User: The target is integration host factor subunit beta from Candidatus Hydrogenedentes.

Target sequence: MTKRDLVIKVAERLGFTQNMVGDVVQATLDTVTDCLAKGHRLEIRNFGVFEVKKRDARIGRNPRTGQEVAIGEKRVATFKPGKALKEYVEGAGPRPTFDDQQTES

Starting binder sequence: SEEREIANRQFVMLALIFFSLFFSNLEVARDFLRRVKRIARRLGLEEAAEIIQAMIDEVEEEMEEEEEESQ

This is the structural model for those sequences.
């Protein structure tokens, strides 16, 4: 499944144009990207946490030669799935809601 | 036109759905709202842009209140 496939599916489900959905989906991804580029943590309730981990400068080893190698400081974007998401993927829990909503018919 | 009214309403609804992902972080929410406001203007959806600006103003007021409480 690609971003394009996701946009098409959401547009069909909600009755919006693909262009409108595509623009808003892109804005969402850009927001997450810039948040992480600033080194900030972003939590989406029941979905997971996006964060940036810093790895200090250290000495590693070349696995081919055994030589010690200086590894510079590095920033790594990570995603940590939330409990509800993990349980649903494993078949152990209900479909999560990723925000609090009250719906009554 | 009725079509334009519908498009404005649909864009605001879609923006609100995605905005809800960022409720826990006001700065991120503001950044998202600024992006979708620009999109609304580019699409000629001026009523949607005005509604989104009102949401930005509310978020910025909440940000100022949090800043004052931390002093």

All structures and outcomes here come from computational prediction, not measurement.

Do Q10M, E27D, D31L and F32L make this binder stickier to the target?

Model: No, it is predicted to be far less sticky. In the starting binder, Phe32 in helix 2 rests on target Val24, Ala27, Thr28 and Thr31, and Gln10 on target Phe16. Asp31 lies near the like-charged target Asp34, while Glu27 grazes target Lys38 and His40. The variant has no reliable pose. Shrinking Phe32 may cost packing, but no mutation is isolated.

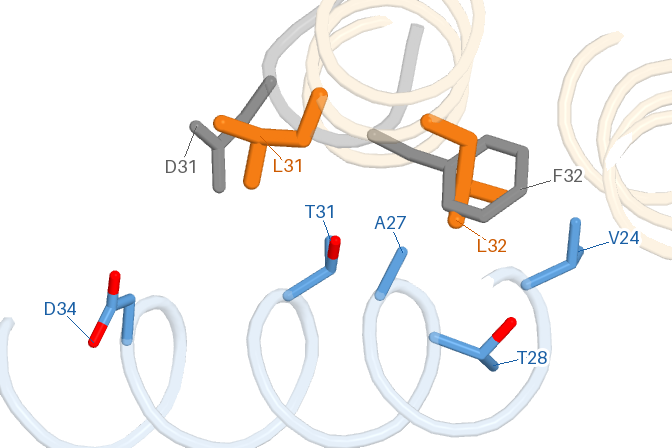
F32L and D31L, overlaid on the earlier pose near target Val24, Thr31 and Asp34, with old side chains gray, new ones orange and target residues blue. Here and below, any dashes link polar atoms that lie close in one sampled model; some don't hold up in repeat predictions, and the text doesn't count them.

User: Summarise the binding consequence of V28A with L43Y.

Model: Enhanced binding is predicted, and this becomes the running best. In helix 2, Leu43 only brushes target Asp23, whereas Tyr43 packs against target Met20 and hydrogen-bonds to Asp23 and the Asn19 backbone. Ala28 gives up valine's contact with target Cys35 and just grazes Thr31. Tyrosine's ring and hydroxyl plausibly explain the gain, though the mutations come together.

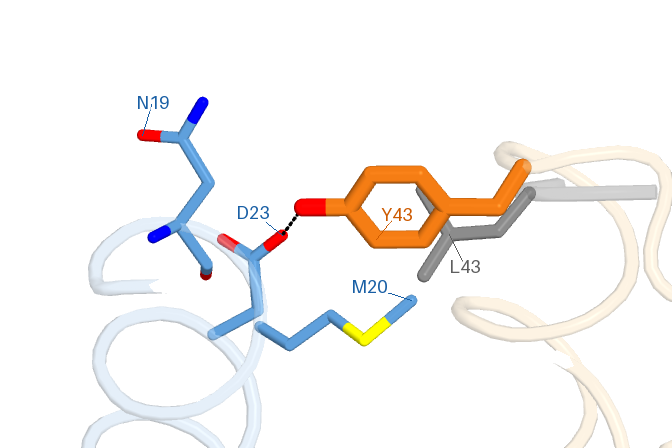
L43Y beside target Asn19, Met20 and Asp23.

User: After F18Y, S24H, F32E and I39L, how well does the binder bind?

Model: Probably far less well than before, and its placement becomes uncertain. Phe18 in helix 1 normally covers target Val24, Val25 and Thr28, loop residue Ser24 hydrogen-bonds to the target's Glu43 backbone, and Ile39 meets target Asp23. Putting a hydroxyl at 18 and a charge at 32 against a largely nonpolar surface could be costly.

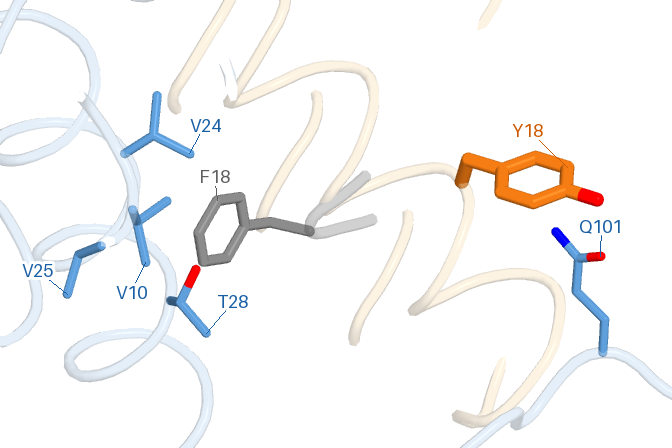
F18Y, overlaid on the earlier pose near target Val24, Val25 and Thr28.

User: Would M13Q be a stronger or a weaker candidate?

Model: Stronger, the prediction suggests, so it is carried forward. Met13 in helix 1 has no persistent target contact in the running best, and Gln13 only skims target Phe16. A polar side chain may suit this peripheral spot, but the contacts hardly explain the gain.

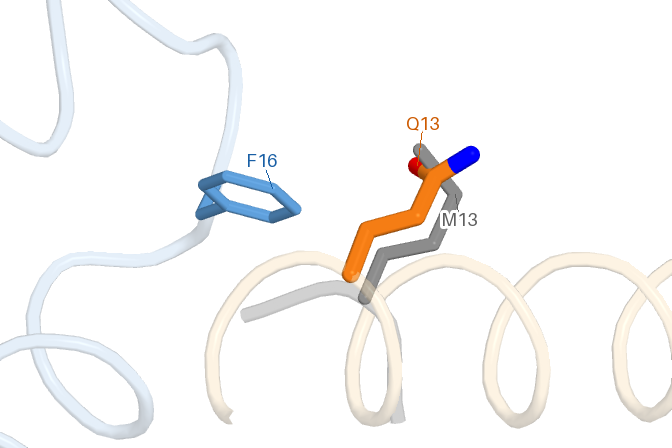
M13Q beside target Phe16.

User: What is your verdict on F18D, R35Y, I39V and L45K: help, hindrance or neither?

Model: A large predicted hindrance, with no dependable pose. Asp18 puts a charge where phenylalanine covers the target's valines. Tyr35 cannot make arginine's salt bridges to target Asp30 and Asp34. Val39 shortens a side chain resting on target Asp23, and Lys45 replaces a loop leucine grazing target Met20. The changes at 18 and 35 seem the likeliest causes.

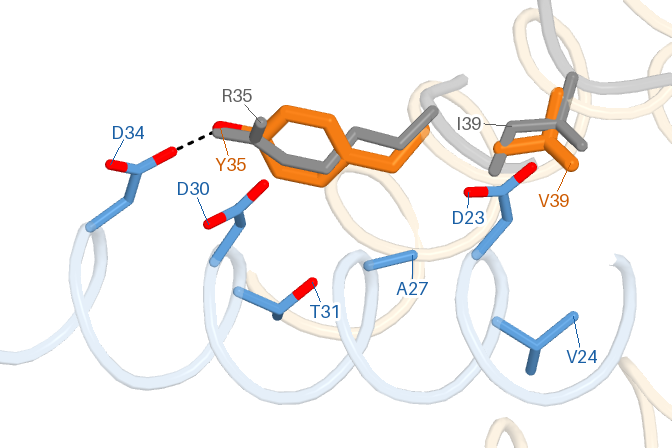
R35Y and I39V near target Asp23, Ala27, Asp30 and Asp34.

User: Where does F23E land relative to the running best?

Model: On par, as modelled, and it is not kept. Phe23, in a binder loop, has no lasting target contact, and Glu23 only brushes target Asp100 and Gln101, so little seems at stake.

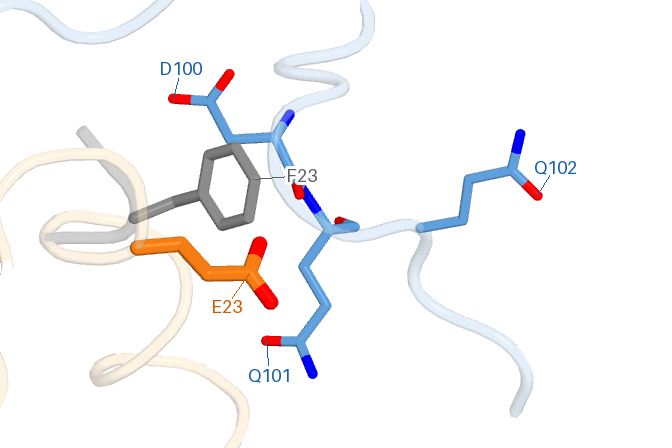
F23E near target Asp100, Gln101 and Gln102.

User: Do L21K and L45I make the binder stickier?

Model: No, less sticky in the prediction. Leu21 in helix 1 sits against target Ile44, while Lys21 makes only glancing contact with target Ile44, Phe98 and Asp99. Ile45 loses leucine's faint touch on target Met20. Trading nonpolar packing for a charge at 21 is the more plausible cause.

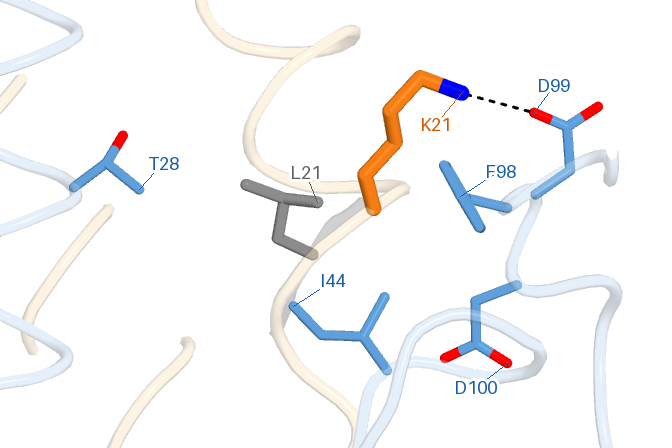
L21K near target Ile44, Phe98 and Asp99.

User: Summarise what F22A with F32V does to binding.

Model: Greatly reduced binding is predicted, and no clear pose emerges. Phe22 in helix 1 ordinarily nestles against target Thr28, Thr31, Val32 and Leu42, next to the patch under the binder's Phe32. Replacing both rings with small side chains probably hollows out the interface core.

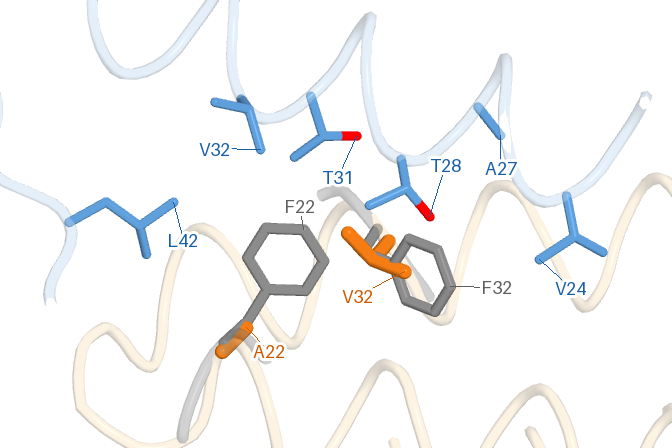
F32V and F22A near target Val24, Thr28, Thr31, Val32 and Leu42.

User: How well does it bind after F32M and R42H?

Model: Probably about as well as before, so the running best stands. Met32 holds on to target Ala27, Thr28 and Thr31 but loses Val24. The binder's Val36 also leaves that valine, while its Ile39 moves in. His42 drops arginine's salt bridge to target Asp23. Long, flexible methionine seems a workable substitute for the ring here.

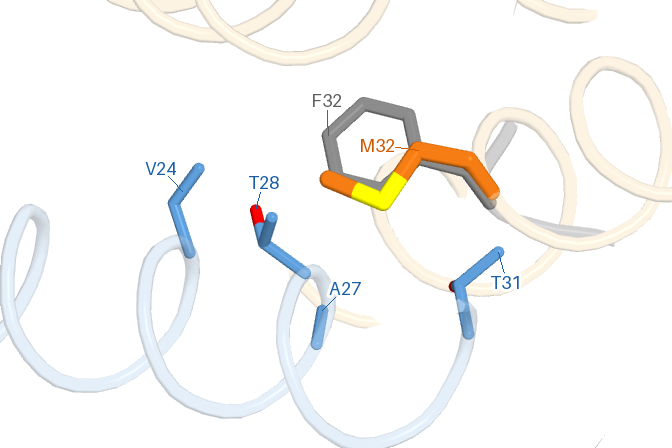
F32M against target Val24, Ala27, Thr28 and Thr31.

User: Is the variant with D31S and R42L stronger or weaker?

Model: Neither; it is predicted to be equivalent and is not adopted. Ser31 grazes target Thr31 just as aspartate does. Leu42 forfeits the salt bridge to target Asp23, again suggesting that this pairing is dispensable.

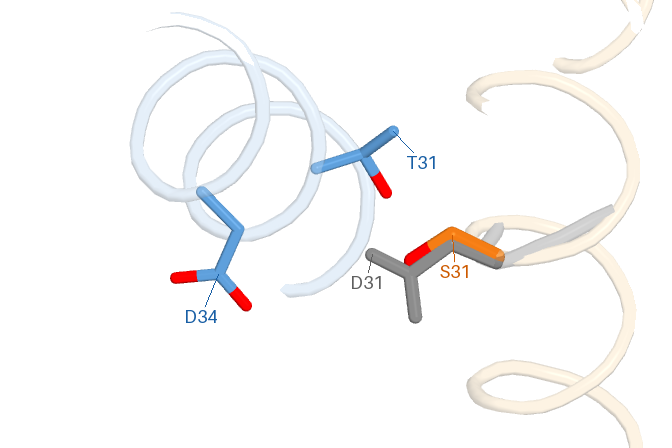
D31S near target Thr31 and Asp34.

User: Is Q10S a help, a hindrance or neither?

Model: Neither, by the prediction, so Gln10 stays. Serine in this helix 1 position still lies against target Phe16, so the longer side chain appears unnecessary.

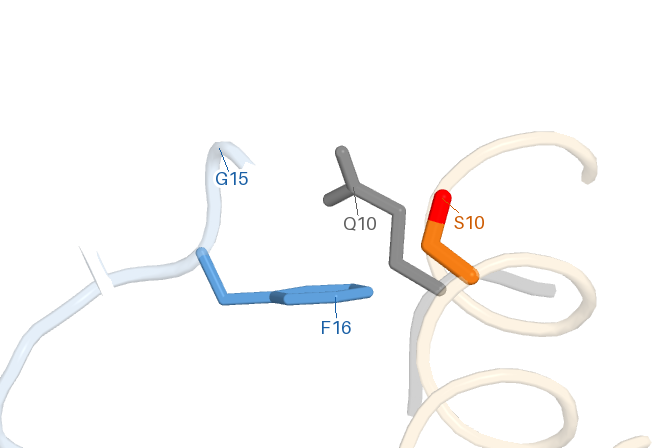
Q10S beside target Gly15 and Phe16.

User: Where does S24N with F32I land?

Model: Far below the running best, as computed. Asn24 loses serine's hydrogen bond to the target's Glu43 backbone. Ile32 keeps target Ala27 and Thr28 but lets go of Val24 and Thr31, although the binder's Ile39 picks up Val24. Short, branched isoleucine may lack the reach of phenylalanine or methionine, but either mutation could contribute.

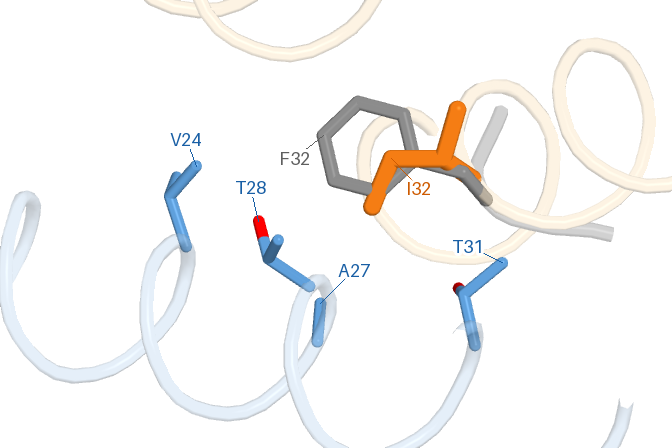
F32I near target Val24, Ala27, Thr28 and Thr31.

User: Do F11M, S20R, S24N and A29G make it stickier?

Model: Yes, it is predicted to be stickier and becomes the running best. In helix 1, Ser20 only skims target Asp100, whereas Arg20 lies against Asp99, possibly suiting that acidic loop. Met11 keeps phenylalanine's contact with target Met20 but not Val24. Asn24 swaps the backbone hydrogen bond for light contact with target Glu43 and Arg45, and position 29 stays off the target.

The binder's Gln13 and Ile17 also settle against target Phe16 and Leu14, respectively. No mutation can take sole credit, but tolerance of Asn24 here points toward Ile32 as the previous variant's problem.

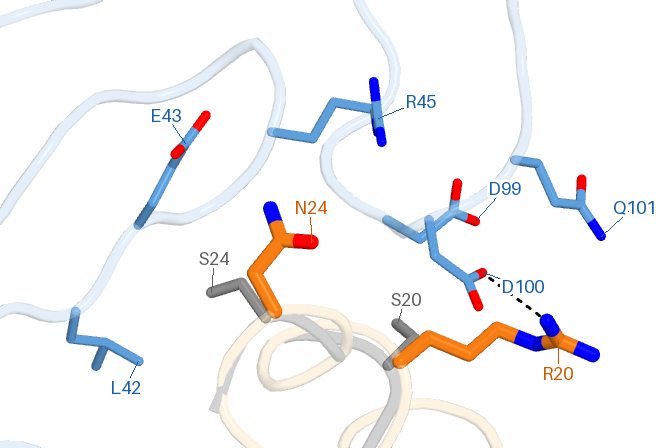
S20R and S24N near target Glu43, Arg45, Asp99 and Asp100.

User: Summarise the effect of F23E with E67A.

Model: Essentially unaltered binding is predicted, and neither is kept. Phe23 now rests on target Asp100, and Glu23 exchanges that for a salt bridge with target Arg45, perhaps an even trade. The binder's Leu21 gains contact with target Ile44, while position 67 in helix 3 stays clear of the target.

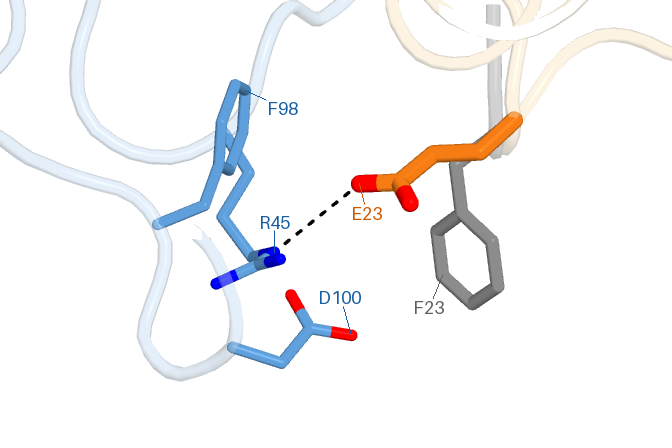
F23E near target Arg45, Phe98 and Asp100.

User: After K37R and E62R, how well does it bind?

Model: Probably about as well as before, leaving the running best in place. Neither position 37 in helix 2 nor 62 in helix 3 engages the target before or after, which likely explains why even a charge reversal is tolerated.

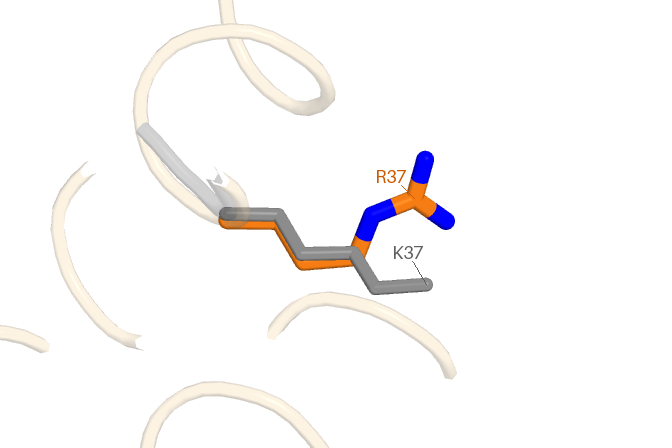
K37R, with no target residue close enough to be drawn.

User: Would L14I, F22V, F23I and F32M give a stronger or a weaker candidate?

Model: A much weaker one, the prediction suggests. The binder's Leu14 in helix 1 fits among target Phe16, Met20, Val21 and Val24, but Ile14 retains only Phe16 and Val24. Val22 keeps just target Leu42, Met32 just target Thr31, and Ile23 stays on target Asp100. New contacts from the binder's Tyr43 to target Asn19 and the Met20 backbone apparently cannot offset the thinner core. Methionine at 32 may be acceptable only while its neighbours remain bulky.

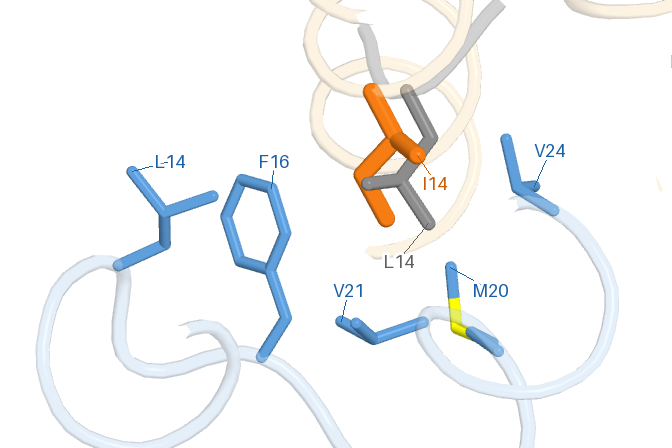
L14I among target Leu14, Phe16, Met20, Val21 and Val24.

User: What is your verdict on L21R with I39M?

Model: A major hindrance, as predicted. Leu21 now leans on target Phe98, but Arg21 only grazes target Ile44, Asp99 and Asp100. Met39 keeps target Asp23 and adds Ala27. Nearby, the binder's Phe22 shifts from target Thr31 to Ile44, its Phe23 moves onto Thr31, and its Asn25 loses target Arg41 and Leu42. As with lysine, a charge at 21 seems to fit poorly, though neither is tested alone.

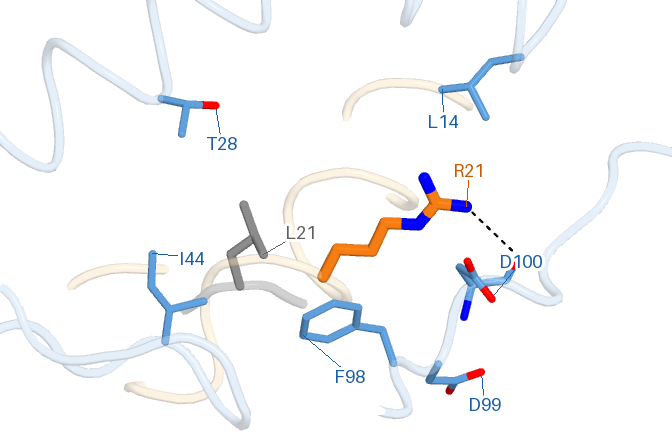
L21R near target Ile44, Phe98, Asp99 and Asp100.

User: Where does F23E alone land against the current running best?

Model: On par in the prediction, so Phe23 stays. Glu23 again trades contact with target Asp100 for a salt bridge to Arg45, while the binder's Asn25 slips off target Leu42. The new charge pair brings no apparent net gain.

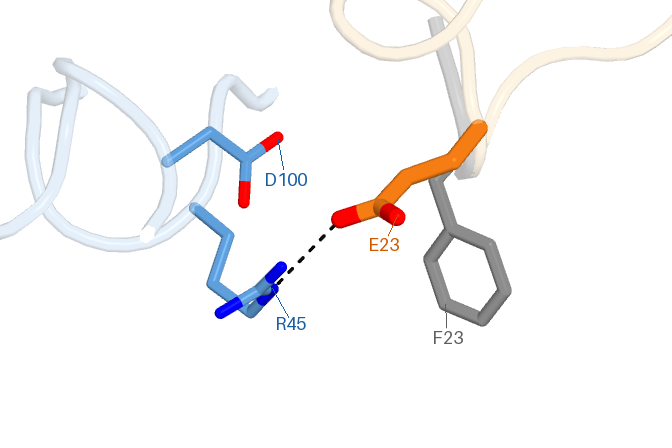
F23E near target Arg45 and Asp100.

User: Do A7S, L14V, R20W and R35E make the binder stickier?

Model: No, far less sticky, as modelled. Val14 loses target Met20 and Val21, as isoleucine does. Glu35 abandons arginine's salt bridges to target Asp30 and Asp34, and may repel them. Trp20 lies on target Phe98 and Asp99, and Ser7 grazes target Met20 as alanine does. The binder's Phe23 gains target Arg45, while its Asn25 loses Leu42. The losses at 14 and 35 look most responsible.

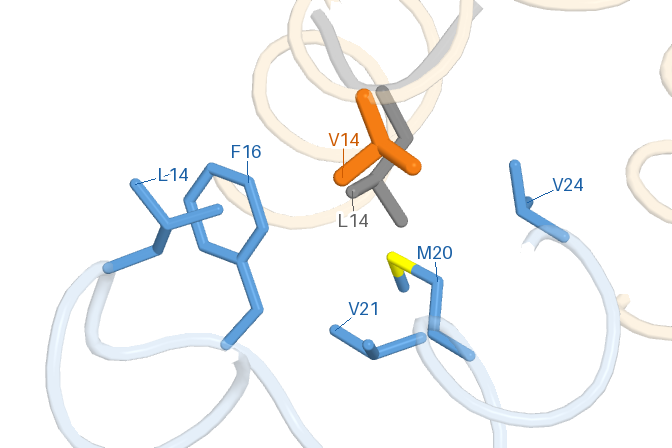
L14V among target Leu14, Phe16, Met20, Val21 and Val24.

User: Which design is best overall, and what does this target want?

Model: The best carries F11M, M13Q, S20R, S24N, V28A, A29G and L43Y. It is predicted to bind far better than the start, with a confidently modelled interface.

Final sequence: SEEREIANRQMVQLALIFFRLFFNNLEAGRDFLRRVKRIARRYGLEEAAEIIQAMIDEVEEEMEEEEEESQ

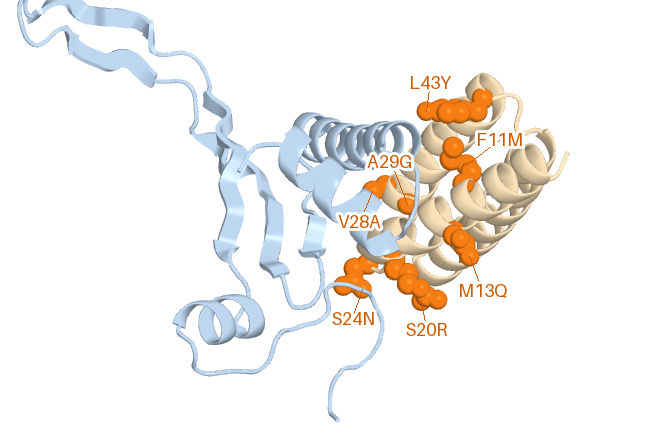
The final complex, with the target pale blue, the binder pale orange and side chains that differ from the start as orange spheres.

The predictions favor a bulky nonpolar core: binder Leu14, Phe18, Phe22 and Phe32 covering the target from Phe16 and Met20 through Val24, Thr28 and Thr31 to Leu42, with binder Leu21 against target Phe98.

Around it, they favor binder Arg35 pairing with target Asp30 and Asp34, Tyr43 hydrogen-bonding to target Asn19 and Asp23, polar Gln13 beside target Phe16, and Arg20 by the target's acidic loop. Binder positions 10, 23, 31 and 42 tolerate the alternatives tried.

They disfavor short or branched replacements at binder positions 14, 22 and 32, polar groups at 18, positive charge at 21 and loss of Arg35. Most of these preferences are inferred from combined mutations.